A lone tryptophan, set on a helix near the target's N-terminal strand, marks the binding site on this histidine phosphatase family protein. The site also takes in that strand and a group of helical leucines.

Target sequence: MSPPTTIIHVLRHAQHDDSTGLLTDEGEEQALRLASLFLNERFLMAQHITHIFCSPMPRCQQTAKIALRDVIARGIPIFTVQELSDNREVGLSFLWRHISLRERNEIIMITQGVVLKTLLGLHNVG

Starting minibinder, 81 residues: MSELILQVGIPPPEDFEKPEGLDPSFFDEENEEPIEKYGIFEAVKAPGKEEDPEKYLKEAFKEVREKLEEKGLEKYKLKED

All structures and outcomes here are computed predictions, and none was measured in a laboratory.

In the starting design, the binder's first strand pairs with the target's N-terminal strand through backbone hydrogen bonds from binder E3, I5, Q7 and G9. The binder's first helix lies against target W96, L92, L119 and L120. Each mutant is built on and compared with the incumbent, the best design so far. Substitutions always refer to the binder.

## Mutant 1: L4K

L4K is predicted to render the binder far less potent at binding the target. L4, on the pairing strand, rests against target T6 and I8, and with lysine there the binder cannot be placed reliably. A charged side chain probably suits this largely nonpolar contact poorly.

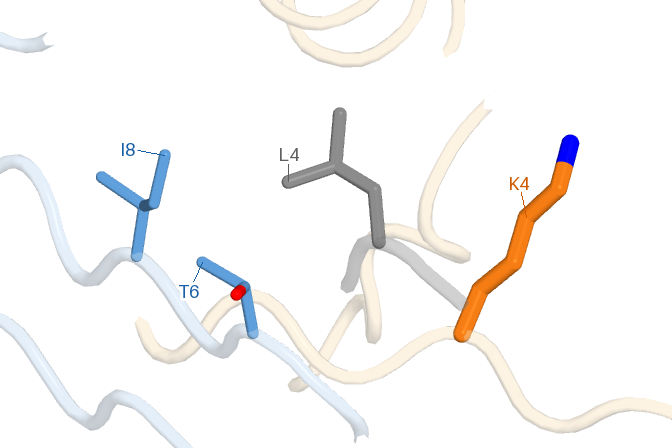
L4K overlaid on the earlier pose near target T6 and I8, with the old side chain gray, the new one orange and target residues blue. Throughout, dashed lines are the polar contacts of just the one model drawn; the text goes by what most predictions agree on, which may be fewer bonds.

## Mutant 2: E14K

With the incumbent as the baseline, E14K raises predicted affinity. The original loop glutamate lies close to the like charge of target E26. Lysine only grazes target E26 and R33, so relief of repulsion is a likelier explanation than a new salt bridge. Elsewhere, binder V8 gains contact with target L116, and the backbone of binder K77 bonds to target R12. E14K is carried forward.

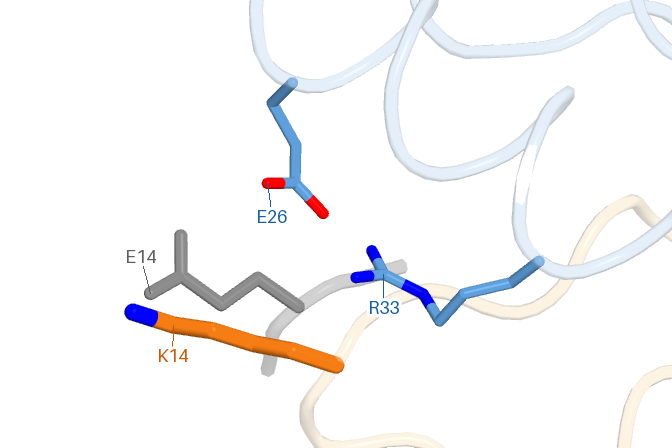
E14K beside target E26 and R33.

## Mutant 3: F61Q

Within the binder, the F61Q change greatly decreases computed affinity. F61 projects from the first helix onto target L92, L119 and L120. Glutamine exchanges this packing for a hydrogen bond to the backbone of target L119, apparently poor compensation for an aromatic ring among leucines. F61 is retained.

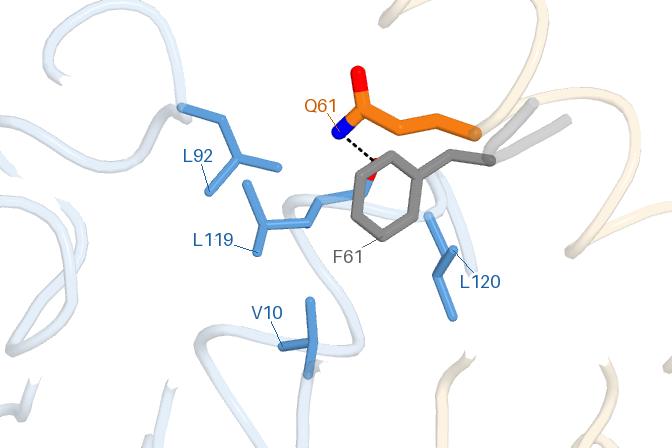
F61Q among target V10, L92, L119 and L120.

## Mutant 4: L6A

The L6A mutant is expected to associate with the target far less readily than the incumbent. L6, on the pairing strand, leans on target I8, whereas the alanine mutant has no dependable bound arrangement. Alanine could offer the same backbone, which suggests that strand pairing also needs nonpolar side-chain bulk.

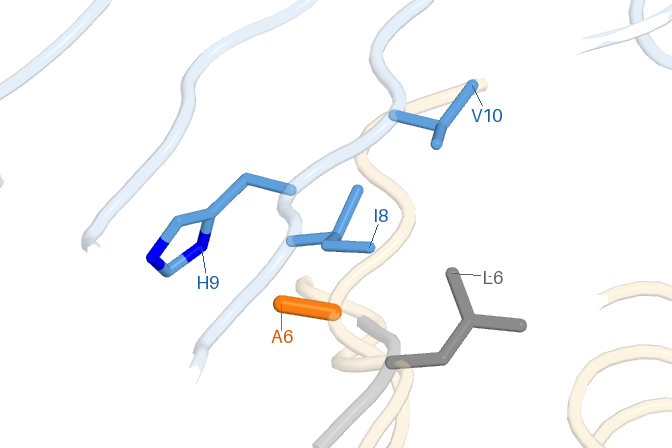
L6A overlaid on the earlier pose, with target I8, H9 and V10.

## Mutant 5: P11R

The predicted effect of P11R is strongly unfavorable for binding. P11, in the loop after the pairing strand, nestles against target R12, H13, A14, Q30 and L34. Arginine touches target A14 and hydrogen-bonds to Q30 but gives up the rest, and binder I10 leaves target R12. The compact, rigid proline probably both fills this spot and positions its neighbors.

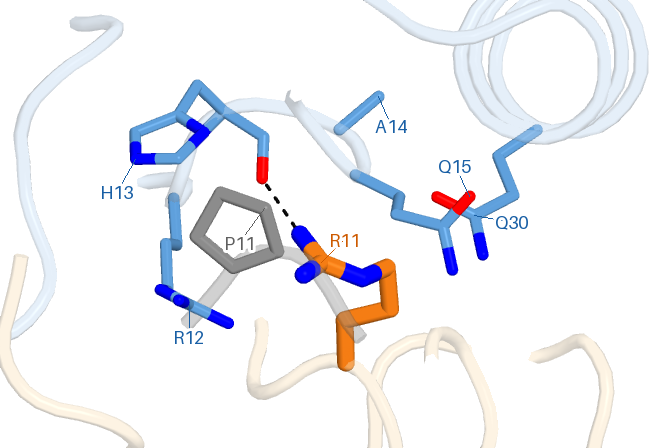
P11R near target R12, H13, A14, Q15 and Q30, with the old binder overlaid on the new pose.

## Mutant 6: E3H/R65V

E3H/R65V renders the binder far less potent in predicted binding. In the incumbent, strand residue E3 pairs with the backbone of target P4 and T6. Helix residue R65 bonds to the backbone of target L120 and G121 and lies against L120 and L122, a reach that valine lacks. The mutant yields no trustworthy complex, and the loss cannot be assigned to either substitution.

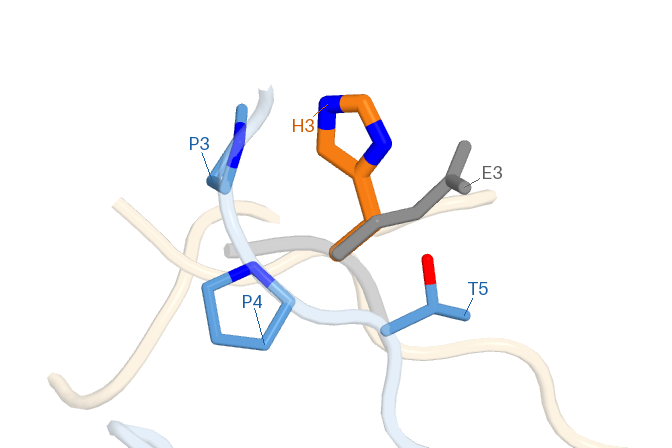
The E3H substitution near target P3, P4 and T5.

## Mutant 7: E54N

Relative to the incumbent, E54N lowers modelled affinity. E54, on the first helix, lies against target S93 and W96. Asparagine still touches the serine but hydrogen-bonds to the tryptophan instead of packing against it. The binder shifts, and its I10 and P11 lose contacts, so the longer glutamate may help to seat it.

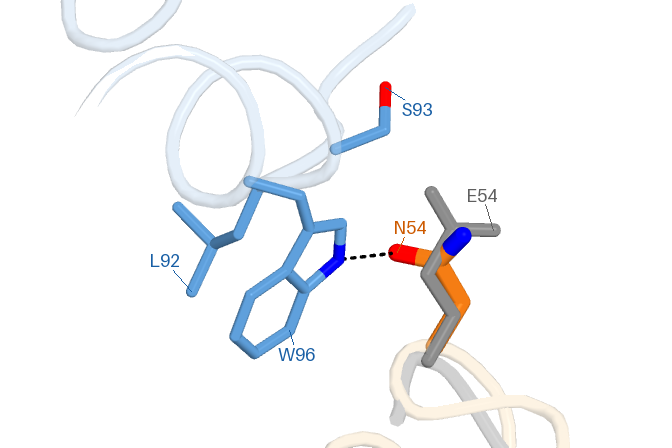
E54N with target L92, S93 and W96.

## Mutant 8: K14T/F27W

The combined K14T/F27W change sharply decreases the binder's predicted affinity. Both positions lie in loops. Threonine, like lysine, only brushes the target near E26, but it carries no positive charge. Binder F27 contacts target F43, whereas the bulkier tryptophan finds no lasting partner. The pose moves, and binder V8 and I10 lose packing. Either substitution, or both, could be responsible.

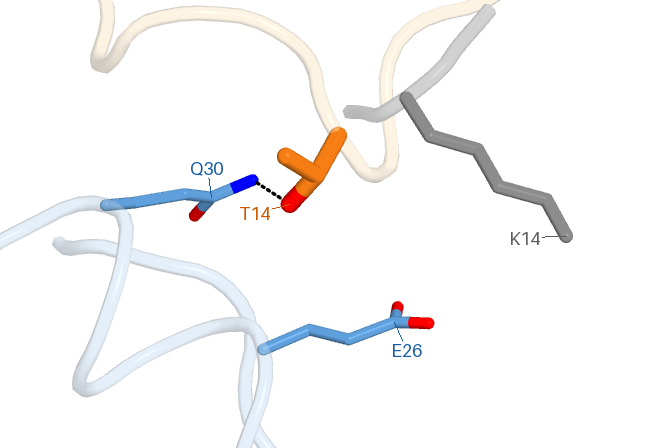
K14T near target E26 and Q30, with the old binder overlaid on the new pose.

## Mutant 9: S2N/L4Q

The S2N/L4Q mutant is predicted to associate far less readily than the incumbent. On the pairing strand, binder S2 touches target P4 and bonds to the backbone of target L101, while binder L4 meets target T6 and I8. No reliable pose emerges for the mutant. The result resembles L4K and fits a need for a nonpolar residue at position 4, although S2N may contribute.

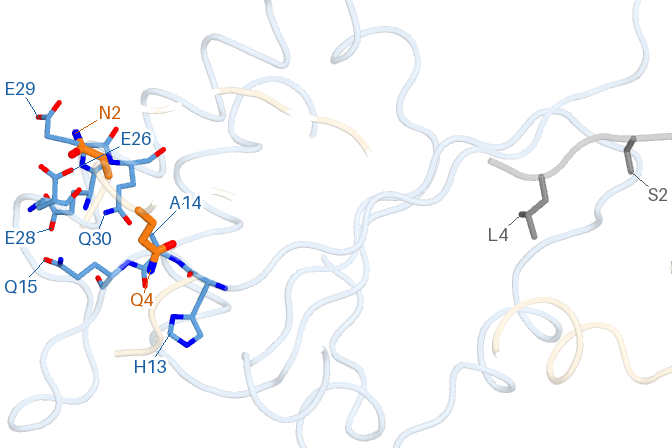
S2N/L4Q overlaid on the earlier pose, with target residues including H13, A14, E26 and Q30.

## Mutant 10: E54H/E74D

The computed effect of E54H/E74D is unfavorable for binding. Histidine preserves the packing against target S93 and W96 and hydrogen-bonds to the latter. Position 74, on the binder's second helix, skims target L122 with either side chain. Binder K77 loses its backbone bond to target R12, but the contacts do not clearly explain the decline or separate the substitutions.

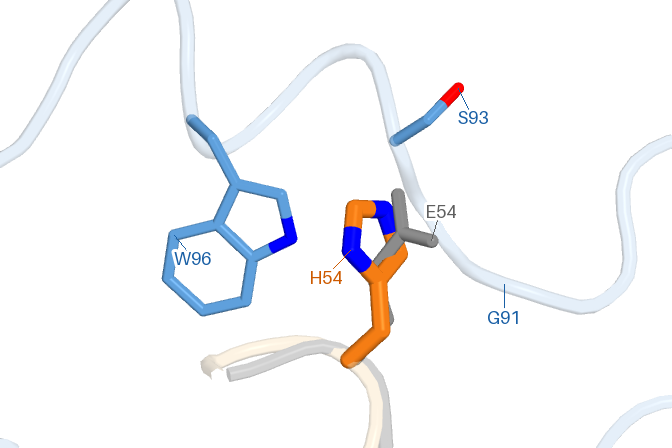
E54H with target G91, S93 and W96.

## Mutant 11: G9N

G9N is expected to render the binder far less potent at binding. G9 forms backbone hydrogen bonds with target V10 and R12 near the end of the pairing strand. Asparagine loses these and, in a displaced pose, sits loosely by target T6 and I7. The pairing may depend on glycine's small size or backbone freedom. A new salt bridge from binder D81 to target R12 does not compensate.

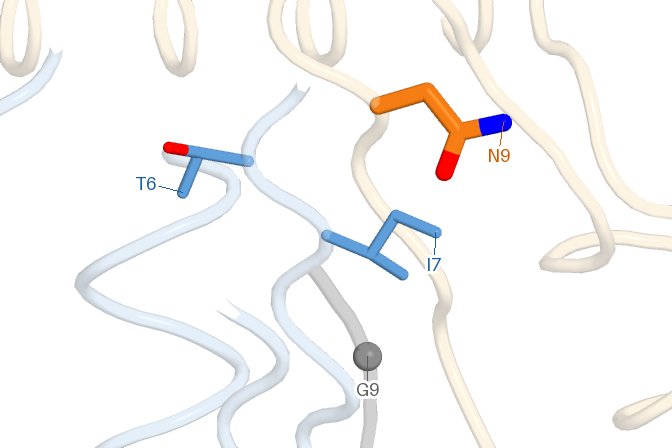
G9N near target T6 and I7, with the old binder overlaid on the new pose.

## Mutant 12: E36P

E36P keeps predicted affinity at about the incumbent's level. Neither residue at this loop position makes sustained contact with the target, which may explain the tolerance. Other contacts rearrange without net benefit: binder Y38 gains target L34, for example, while binder P11 loses target R12. The substitution is not kept.

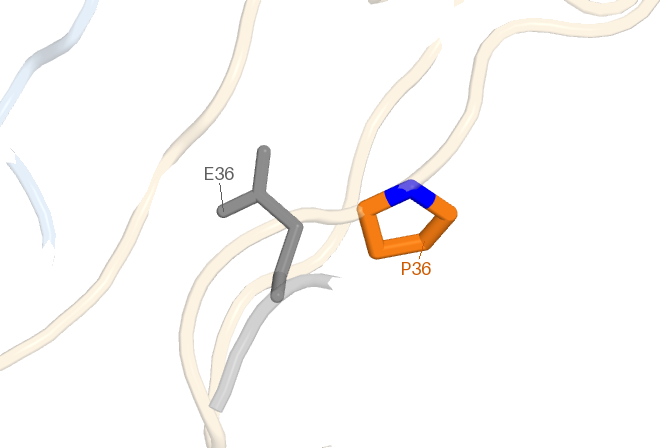
E36P with the old binder overlaid on the new pose and no target residue near enough to draw.

## Mutant 13: F27Y/L68N

Within the binder, F27Y/L68N greatly decreases modelled affinity. Loop residue F27 rests on target F43, and L68, on the first helix, only just reaches target L120. The mutant's placement is uncertain. The added hydroxyl may disturb the aromatic contact, or asparagine may destabilize the helix, and the pair cannot distinguish these possibilities.

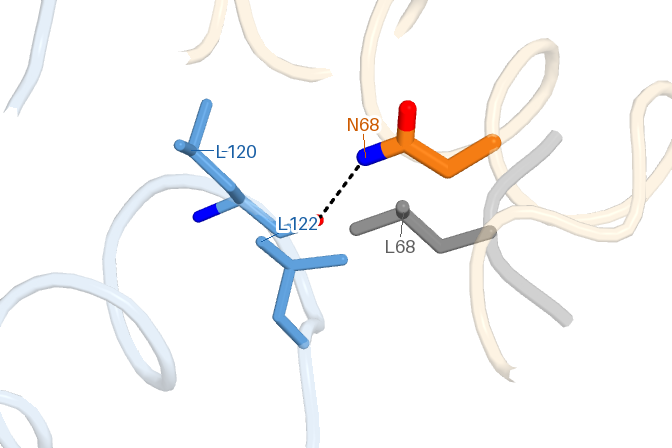
L68N near target L120 and L122.

## Mutant 14: K77F

The K77F mutant is predicted to associate far more readily than the incumbent. K77, on the second helix, contributes only a backbone hydrogen bond to target R12. Phenylalanine instead settles against target L116 and L120, probably burying nonpolar surface that lysine leaves unused. Binder Y38 and F41 also gain target R33 and L11, respectively, although some contacts lapse, including that of binder P11 with target L34. K77F is carried forward with E14K.

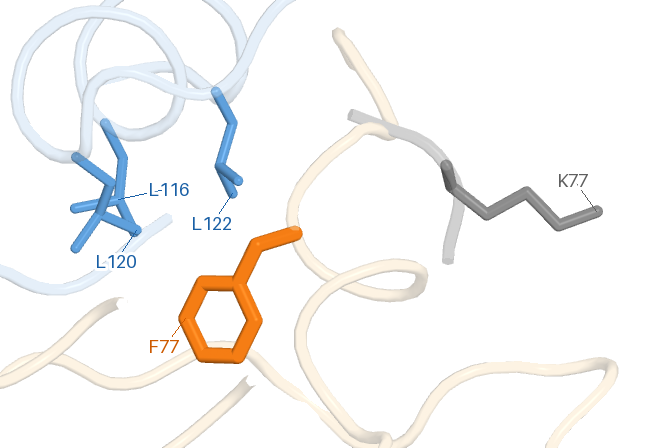
K77F near target L116, L120 and L122, with the old binder overlaid on the new pose.

## Mutant 15: S2K

The predicted effect of S2K is roughly neutral for binding. In the current incumbent, S2 lies loosely near target P3, P4 and L101. Lysine touches target P3 and pairs with the backbone of P4, but extra contacts at this end of the strand seem to add little. S2 is retained.

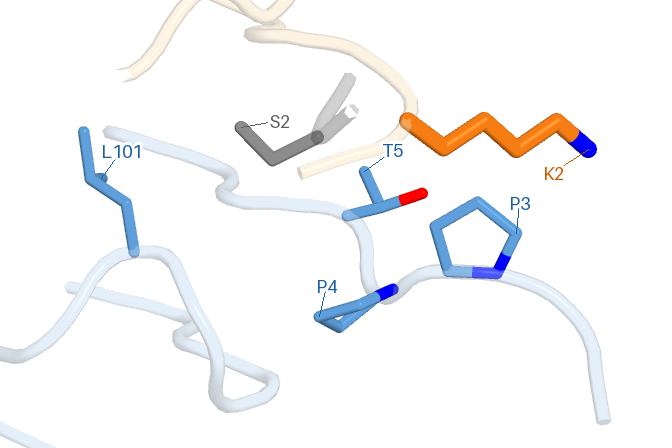
S2K with target P3, P4, T5 and L101.

## Mutant 16: K37Q

K37Q leaves the binder neither appreciably more nor less potent in predicted binding. Both side chains at this loop position make only glancing contact with target R33, so any repulsion between lysine and arginine appears unimportant. The incumbent stands.

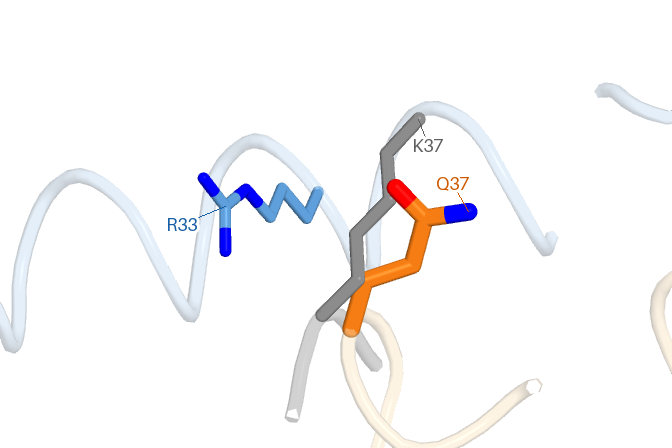
K37Q beside target R33.

## Mutant 17: I5V

With the incumbent as the reference, I5V keeps computed affinity near baseline. Valine preserves both the backbone pairing with target T6 and I8 and the packing against target I7. Either β-branched residue seems to suit this strand position, and I5 stays.

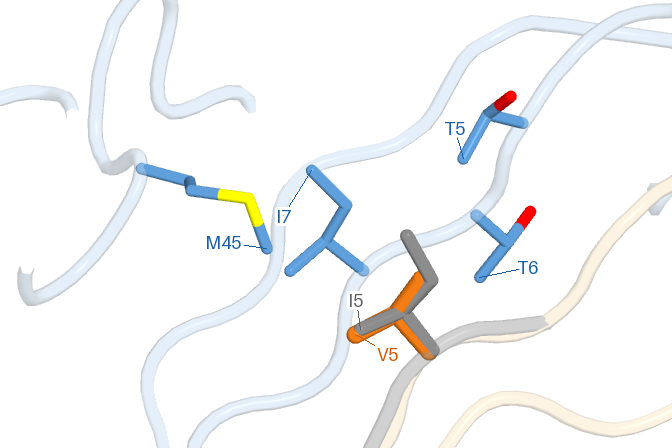
I5V with target T5, T6, I7 and M45.

## Mutant 18: L6Y

The L6Y change decreases the binder's predicted affinity. Tyrosine still meets target I8, but its strand neighbor L4 no longer does, and binder E54 loses its hydrogen bond to target W96. Together with L6A, this suggests a space suited to leucine, which alanine underfills and tyrosine crowds.

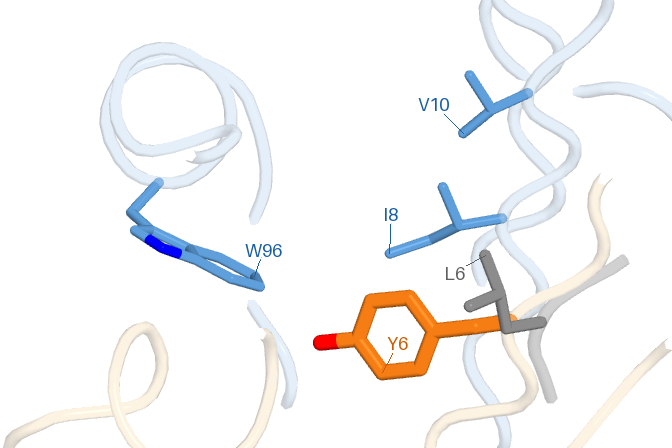
L6Y with target I8, V10 and W96.

## Mutant 19: K37E/G48I

The K37E/G48I mutant is expected to associate more readily than the incumbent. G48, on the binder's second strand, has no persistent target contact, whereas isoleucine reaches target L101. Nearby, binder E50 gains packing against target L101 and R102. Glutamate at loop position 37 complements the charge of target R33 but, like lysine, scarcely touches it. The new nonpolar contact is a plausible cause, although neither substitution is tested alone. Both are carried forward.

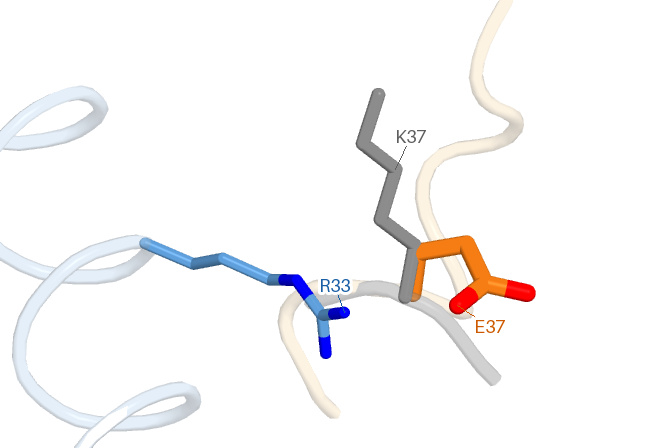
K37E beside target R33.

## Resulting design and site preferences

The best design overall is E14K/K37E/G48I/K77F, which is predicted to bind far better than the start and has a confidently modelled interface.

Final sequence: MSELILQVGIPPPKDFEKPEGLDPSFFDEENEEPIEEYGIFEAVKAPIKEEDPEKYLKEAFKEVREKLEEKGLEKYFLKED

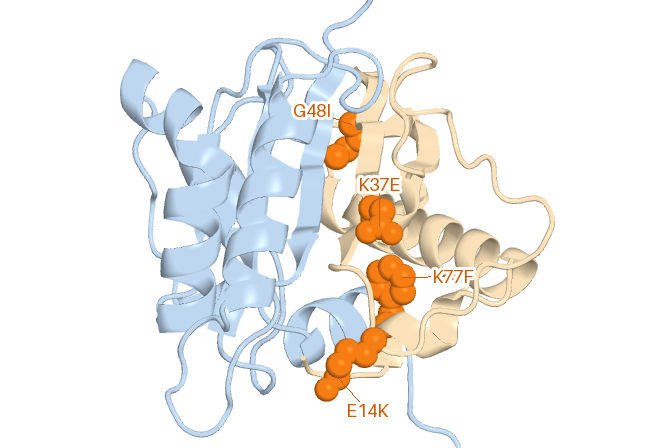
The final complex, with the target pale blue, the binder pale orange and side chains that differ from the start as orange spheres.

The predictions favor a binder that pairs a strand with target residues T6 to R12 and supports it with nonpolar side chains of the appropriate size. Along that strand, they favor leucine at binder positions 4 and 6, isoleucine or valine at 5 and glycine at 9, followed by proline at 11. On the binder's helices, they favor phenylalanine at 61 and 77 to cover the patch formed by target L92, L116, L119 and L120, and glutamate at 54 beside target W96. At the rim, lysine is preferred to glutamate at binder position 14, near target E26. Binder F27 against target F43, binder I48 against target L101 and binder R65 at the backbone of target L120 also appear useful, though the evidence comes only from paired substitutions.

Binder positions 2, 36 and 37 tolerate the single substitutions tried. The predictions disfavor polar residues at binder positions 4 and 61, a much smaller or larger residue at 6, long or polar replacements for binder G9 and P11, and a negative charge near target E26. At this site, a new hydrogen bond is not expected to repay the loss of close packing.